# A nanobody against a bacterial ABM domain

An arginine projected from a helix of the target, a bacterial ABM domain-containing protein, and met both an aspartate and a phenylalanine of the starting nanobody. To either side, the nanobody's binding loops (CDRs) covered a hydrophobic helical patch and the edge of a strand. All structures and outcomes here came from computation, and no affinity was measured.

Target sequence: MILVTGSAIARQDSIDEVRRLSLEHVQRSRAEPGCISHAVHVDCENPLKFVFIEQWADRAALLAHFAVPASRGFARALQALVSEPTTLEVYDAARMTGL

Starting nanobody: QVQLQESGGGSVQAGGSLRLSCVASGSNFSIIFMDWYRQAPGKQRELVAGIVGTTFTAYGDFVKGRFTISRDNAKNTVYLQMDSLKPEDTAVYYCAAEVIDGRGLSEIYWGHGTQVTVSS

This is the structural model for those sequences.
């Protein structure tokens, strides 16, 4: 299972557009093969910060997601709307058992 | 910092072939995707081909099977094989890459471009 975390810090004048694009992106992504979950959140301590948390079945599903034209368009559009570089972290992860 | 360097452009006759290369260099980075764009004088920059990993490819509609993108991850290099070239393929070809650095920061980098000229 692949865990992905990401963040985007919107400019104050871009908050509504970042929210709109982010919701379209995560909602579309949930229908993609191998998407276990994809959600966007606002940081309680920074209302400009959007946090993405994603789970993908395997590396192939994640790479296919990166190749989707609408997902690539979203990444490019965000670059014009943020006040600093976005973040993206990718982990090969497993749900722990026996805790 | 990441730098992208294109090479392999030049002049050919219609029906000819060229192979473009783009090498990504720098320290402590991972490449998410690499793309080729082109821009002819007076026109907007348009996607030619893109690759994610080694197997997920996309092409602009005008390519119609004439171009092939491939990637050598060991060399951080992407290739564009261009066959059956037409005069309308004349443009500056740019490499672009989305990159993650060791701090988890994501940015899109562009190369300086390489000229492709196809004469009739």
């Amino acid at each position: 299972m692949i865990l992905v975390t990401g963040s985007a810090i919107a400019r104050q004048d871009s908050i509504d557009e970042v929210r709109r694009l982010s919701l379209e992106h995560v909602q579309r992504s949930r229908a993609e093969p191998g998407c276990i979950s994809h959600a966007v959140h606002v940081d309680c301590e920074n209302p400009l910060k959007f946090v993405f948390i994603e789970q993908w079945a395997d590396r192939a599903a994640l790479l296919a997601h990166f190749a989707v034209p609408a997902s690539r368009g979203f990444a490019r559009a965000l670059q014009a709307l943020v006040s600093e570089p976005t973040t993206l972290e990718v982990y090969d992860a497993a749900r722990m058992t026996g805790l | 910092q990441v730098q992208l360097q294109e090479s392999g452009g030049g002049s050919v006759q219609a029906g000819g072939s060229l192979r473009l290369s783009c090498v990504a260099s720098g320290s402590n980075f991972s490449i998410i995707f690499m793309d080729w764009y082109r821009q002819a004088p007076g026109k907007q920059r348009e996607l030619v081909a893109g690759i994610v990993g080694t197997t997920f490819t996309a092409y602009g509609d005008f390519v119609k099977g004439r171009f092939t993108i491939s990637r050598d991850n060991a060399k951080n290099t992407v290739y564009l094989q261009m066959d059956s070239l037409k005069p309308e393929d004349t443009a500056v070809y740019y490499c672009a890459a989305e990159v993650i650095d060791g701090r988890g920061l994501s940015e899109i980098y562009w190369g300086h471009g390489t000229q492709v000229t196809v004469s009739s």

Numbering runs sequentially along each chain, without an antibody scheme. Every replacement was made in the nanobody, and each step was compared with the current lead, the best design up to that point.

## Step 1: Asp35→Tyr and Arg103→Asn

Asp35 in CDR1 formed the salt bridge with that arginine, target Arg72, while Arg103 in CDR3 grazed target Glu89. Replacing both was predicted to impair binding, and the variant had no reliable placement. Losing the charge pair was a plausible cause, though neither replacement was tried alone.

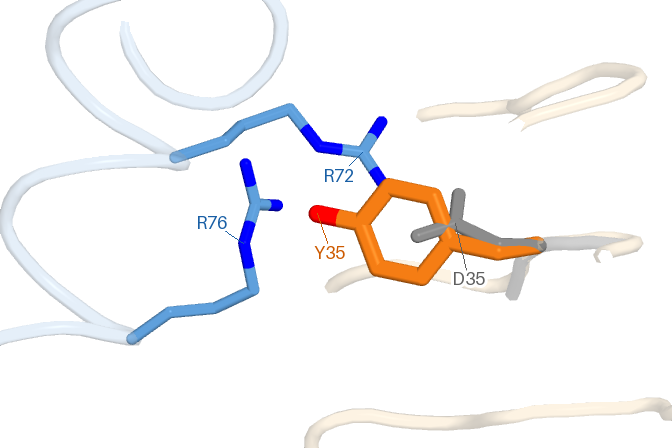
Asp35→Tyr overlaid on the earlier pose near target Arg72 and Arg76, with the old side chain gray, the new one orange and target residues blue. In every panel, a dashed line is a polar contact in that particular model; the text counts only contacts that most of the models share.

## Step 2: Ile32→Phe, Gly50→Lys and Glu98→Pro

Ile32 rested against target Phe66 and Leu88; Gly50 and Glu98 only brushed target Arg72 and Ala75, respectively. The result was a predicted loss, without a dependable pose. A bulkier ring, a positive charge near arginine or a constrained backbone could each have been responsible.

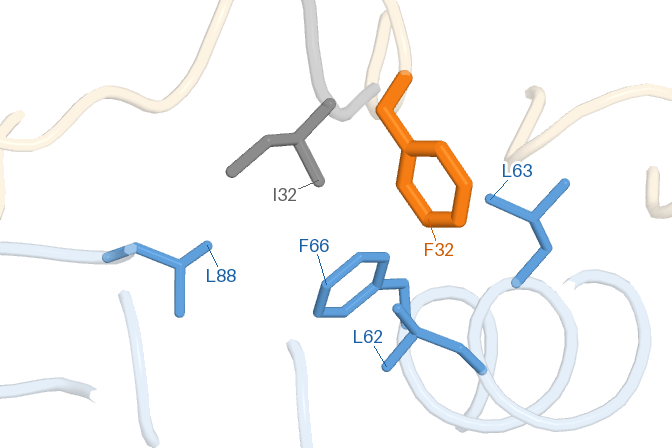
Ile32→Phe overlaid on the earlier pose, with target Leu62, Leu63, Phe66 and Leu88.

## Step 3: Phe33→Trp and Gly104→Ala

Phe33 lay against target Arg72, and Gly104 shared a backbone hydrogen bond with target Leu88. Predicted binding fell, and the docking became uncertain. Even a methyl group might have crowded the strand at position 104, but this pair alone could not assign blame.

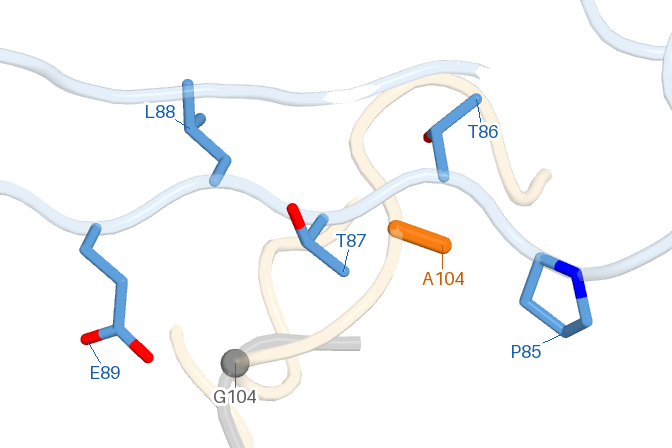
Gly104→Ala overlaid on the earlier pose, beside target Pro85 through Glu89.

## Step 4: Val52→Ile

Val52 in CDR2 nestled among target Leu63, Phe66 and Ala67. Adding one carbon was predicted to impair binding and left no convincing pose. The space was probably already filled by valine.

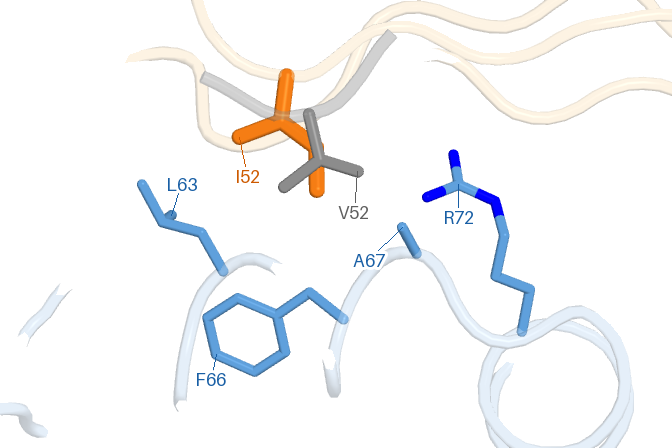
Val52→Ile with target Leu63, Phe66, Ala67 and Arg72.

## Step 5: Phe33→Leu and Gly104→Arg

Phe33 covered target Arg72, and Gly104 paired with the backbone of target Leu88. This combination gave a predicted loss and could not be placed with confidence. Either removing the aromatic ring or putting a long side chain beside the strand might explain it.

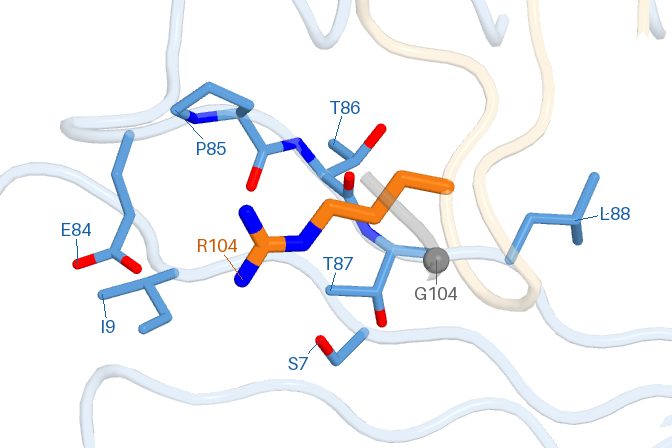
Gly104→Arg overlaid on the earlier pose, with target Ser7, Ile9 and Glu84 through Leu88.

## Step 6: Ile108→Ser

Ile108 in CDR3 leaned on target Arg76 and Gln79. Predicted binding was essentially unchanged, so isoleucine stayed. Serine kept the Gln79 contact, while nanobody Phe33 picked up target Ala75 and Arg76, perhaps compensating for the smaller side chain.

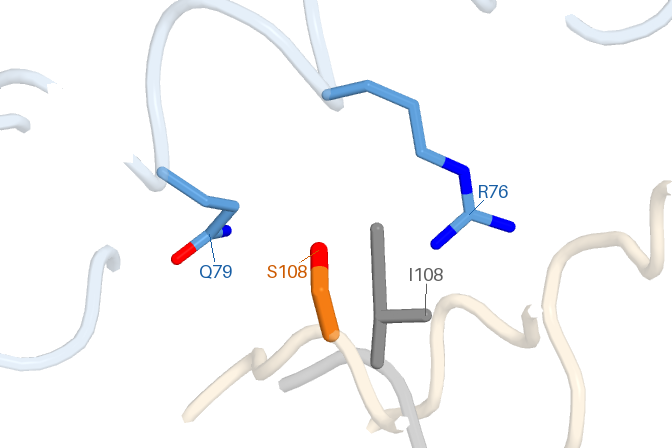
Ile108→Ser with target Arg76 and Gln79.

## Step 7: Glu107→Pro

Glu107 made only glancing contact with target Pro85. Proline here was predicted to impair binding, and no trustworthy pose emerged. Because proline restricts the backbone and lacks an amide hydrogen, it may have distorted the neighboring stretch that paired with the target.

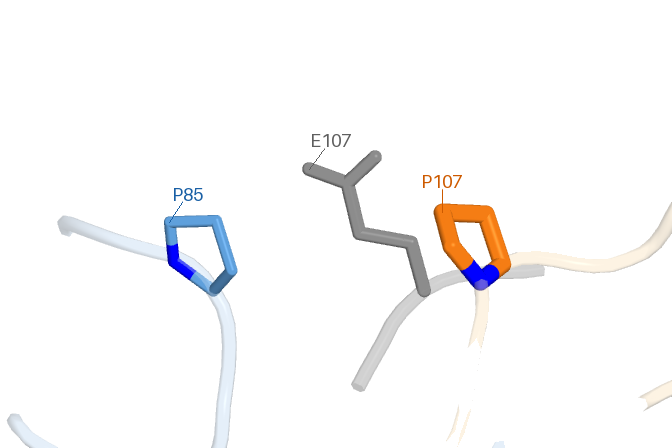
Glu107→Pro beside target Pro85.

## Step 8: Leu105→Gly

Leu105 skimmed target Pro85, Thr86 and Thr87. Removing its side chain brought a predicted loss and an unresolved placement. Such light contacts did not explain the result, although glycine may have made CDR3 too flexible.

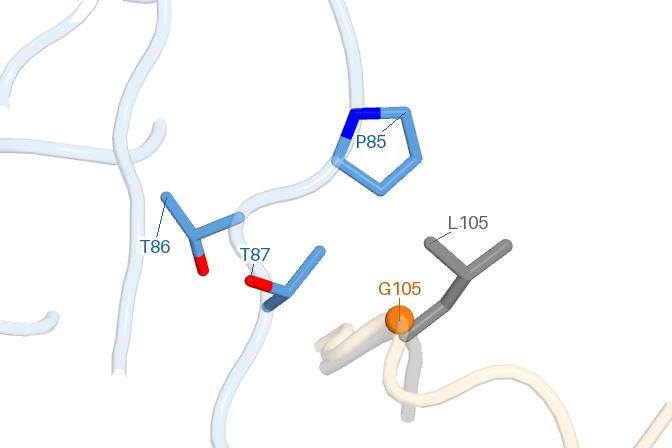
Leu105→Gly with target Pro85, Thr86 and Thr87.

## Step 9: Phe33→Gln

This time Phe33, which packed against target Arg72, was replaced alone. The outcome was a predicted loss, with no secure pose. An aromatic face can lie along arginine and attract its positive charge, an interaction that glutamine probably could not match.

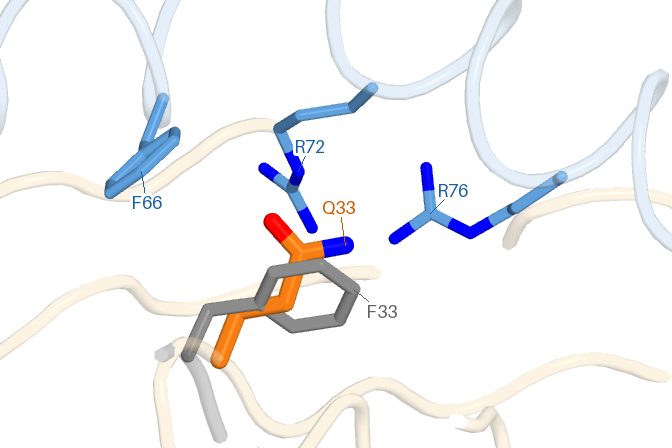
Phe33→Gln with target Phe66, Arg72 and Arg76.

## Step 10: Asp35→Trp, Gly104→Asn and Ser106→Thr

Asp35 held the salt bridge to target Arg72, while Gly104 and Ser106 made backbone hydrogen bonds to target Leu88 and Thr86, respectively. Together the replacements were predicted to impair binding, and the complex was poorly defined. Removing the charge or crowding the strand could have masked any benefit from one of them.

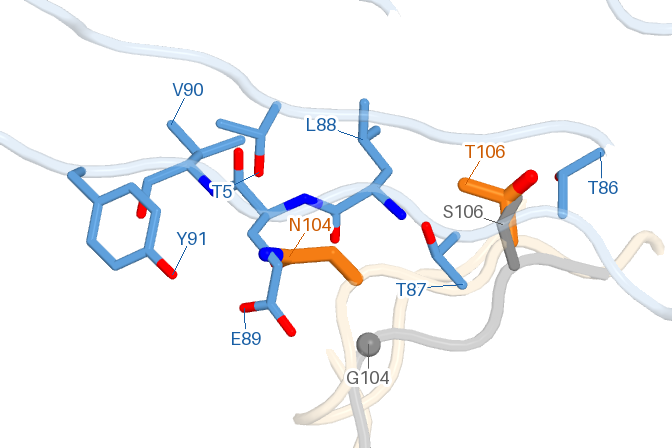
Ser106→Thr and Gly104→Asn overlaid on the earlier pose, with target Thr5 and Thr86 through Tyr91.

## Step 11: Ser106→Thr

Ser106, bonded through its backbone to target Thr86, was now replaced by itself. This was predicted to improve binding, and the variant became the current lead. Threonine kept the backbone pairing, added hydrogen bonding to Thr86 and packed against target Leu88. Its branched side chain favors extended backbones and probably suited the strand edge. The predicted loss in step 10 therefore pointed to position 35, position 104 or both.

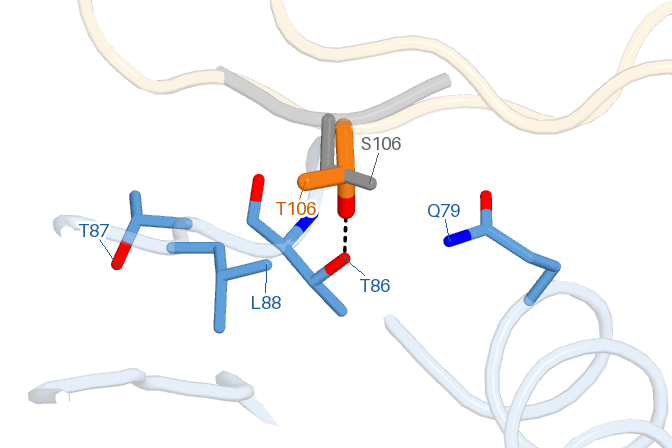
Ser106→Thr with target Gln79, Thr86, Thr87 and Leu88.

## Step 12: Ile32→Tyr and Thr106→Asn

In the current lead, Ile32 touched target Phe66, and Thr106 engaged target Thr86 and Leu88. A predicted loss followed, with the pose in doubt. Asparagine lacked threonine's methyl group and strand preference, and tyrosine may have been too large; their effects could not be separated.

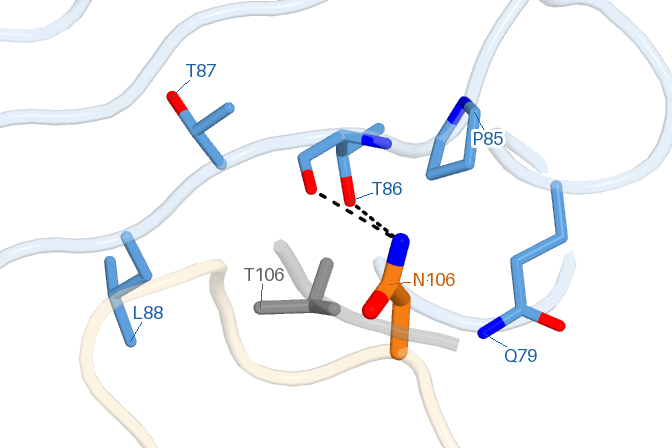
Thr106→Asn with target Gln79 and Pro85 through Leu88.

## Step 13: Asp35→Ala, Phe56→Val and Arg103→His

Asp35 paired with target Arg72, Phe56 in CDR2 covered target Leu63 and Ala64, and Arg103 lightly met target Glu89. The predicted loss was large, and no credible pose remained. Giving up the salt bridge and much hydrophobic surface at once was a likely reason.

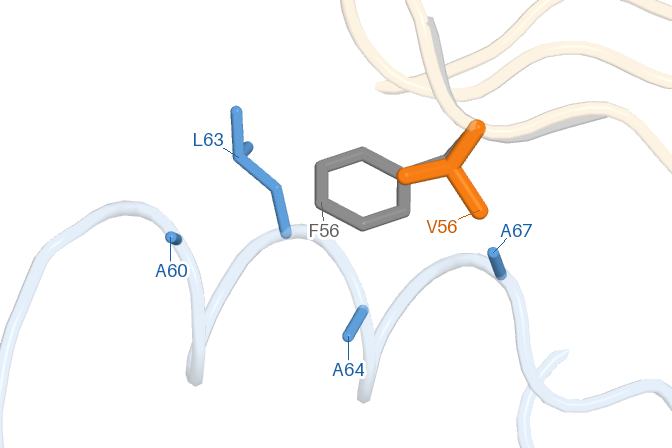
Phe56→Val overlaid on the earlier pose, with target Ala60, Leu63, Ala64 and Ala67.

## Step 14: Phe33→Trp

Phe33 still lay against target Arg72. Tryptophan alone produced a large predicted gain and joined Thr106 in the current lead. It contacted the same arginine, while nanobody Ile108 lost its contact with target Arg76. The broader, electron-rich ring probably made a better partner for Arg72. This cast suspicion on Gly104→Ala in step 3, although that variant also lacked Thr106.

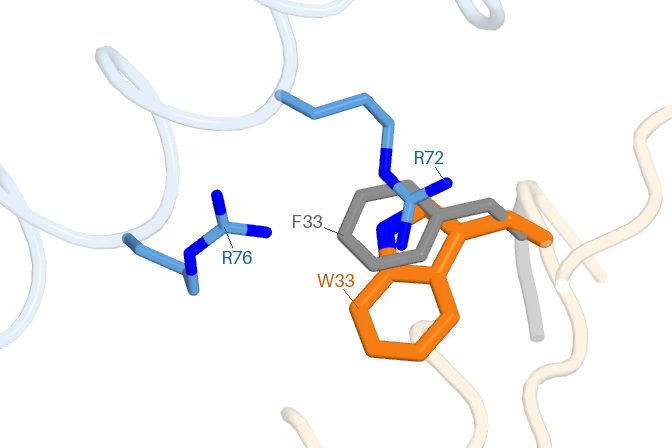
Phe33→Trp with target Arg72 and Arg76.

## Step 15: Gly53→Glu, Ala58→Ser and Ile100→Val

Gly53 grazed target Leu63, Ala58 had no consistent partner, and Ile100 packed against target Leu88. The trio was predicted to improve binding, and all were carried forward.

Glu53 formed a salt bridge with target Arg59 and lay along Leu63. Ser58 hydrogen-bonded to target Arg72 and touched target Pro69, whereas Val100 hardly reached Leu88. Elsewhere, nanobody Ile32, Trp33 and Asp35 gained packing against target Leu88, Arg76 and Arg72, respectively. New polar partners for the arginines offered a plausible explanation, but no replacement was isolated.

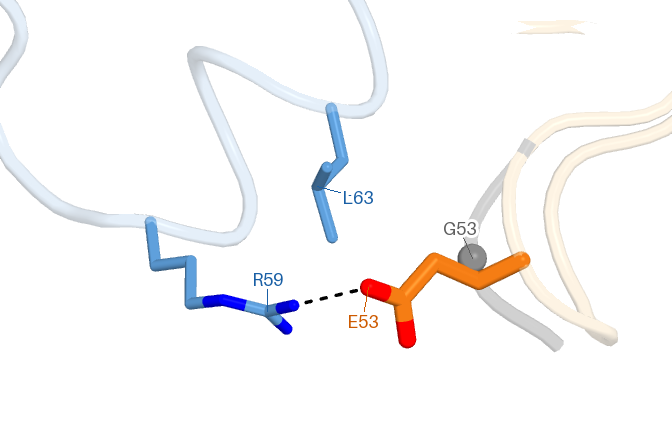
Gly53→Glu with target Arg59 and Leu63.

## Step 16: Ile32→Trp, Phe56→Met and Ile108→Leu

Ile32 contacted target Phe66 and Leu88, Phe56 spanned target Ala60, Leu63 and Ala64, and Ile108 met target Ala75, Arg76 and Gln79. Replacing them was predicted to impair binding greatly, leaving no believable placement. All remained hydrophobic, so shape was the likelier problem, perhaps through crowding at 32 or loss of the flat ring at 56.

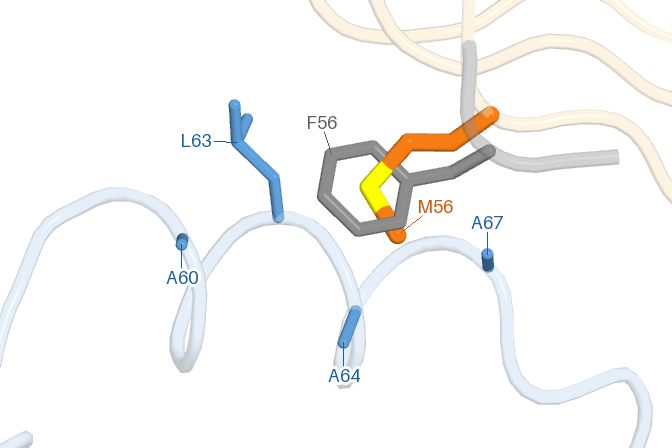
Phe56→Met with target Ala60, Leu63, Ala64 and Ala67.

## Step 17: Met34→Glu and Glu98→Gln

Met34 had no lasting contact with the target, and Glu98 only brushed target Ala75. The pair gave a predicted gain and was kept. Glu34 likewise found no steady partner and Gln98 still grazed Ala75, while nanobody Thr106 gained packing against target Thr87. These contacts did little to explain the result, which may have been indirect.

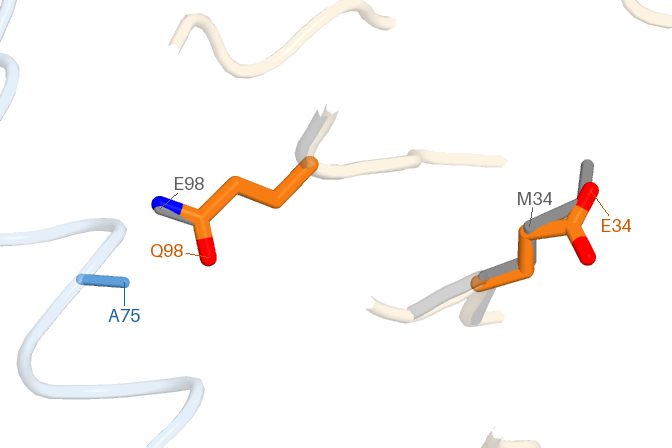
Glu98→Gln and Met34→Glu, with target Ala75.

## What the target wanted

The design from step 17 was the best overall, with a confidently modelled interface and a large predicted gain over the start. It carried Trp33, Glu34, Glu53, Ser58, Gln98, Val100 and Thr106.

Final nanobody: QVQLQESGGGSVQAGGSLRLSCVASGSNFSIIWEDWYRQAPGKQRELVAGIVETTFTSYGDFVKGRFTISRDNAKNTVYLQMDSLKPEDTAVYYCAAQVVDGRGLTEIYWGHGTQVTVSS

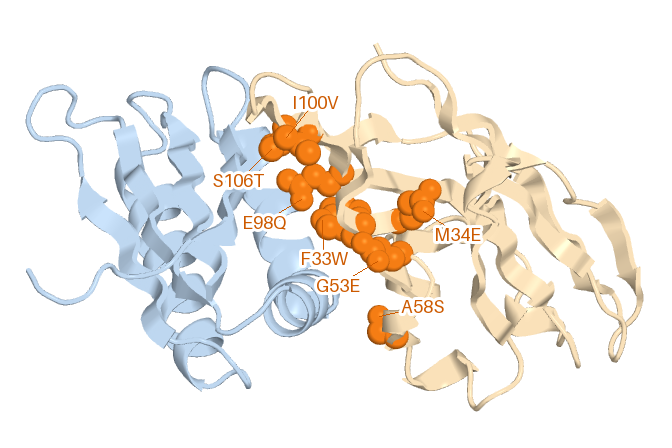
The final complex, with the target pale blue, the nanobody pale orange and side chains that differ from the start as orange spheres.

The predictions favored surrounding target Arg72 with a large aromatic ring at nanobody position 33, an aspartate at 35 and, less certainly, a serine at 58. Target Arg76 met nanobody Trp33, Ile108 and the framework residues Tyr37 and Trp110, although position 108 tolerated serine. On the patch around target Leu63 and Phe66, they favored keeping nanobody Ile32, Val52 and Phe56, with Glu53 reaching target Arg59. Along target Thr86 to Leu88, they favored backbone pairing through nanobody Gly104 and Thr106.

The clearest things to avoid, each a predicted loss alone, were glutamine at nanobody position 33, isoleucine at 52, glycine at 105 and proline at 107. Aromatic rings at 32, side chains at 104 and replacements of Asp35 or Phe56 also accompanied predicted losses, but only in combinations, so those cautions were less firm.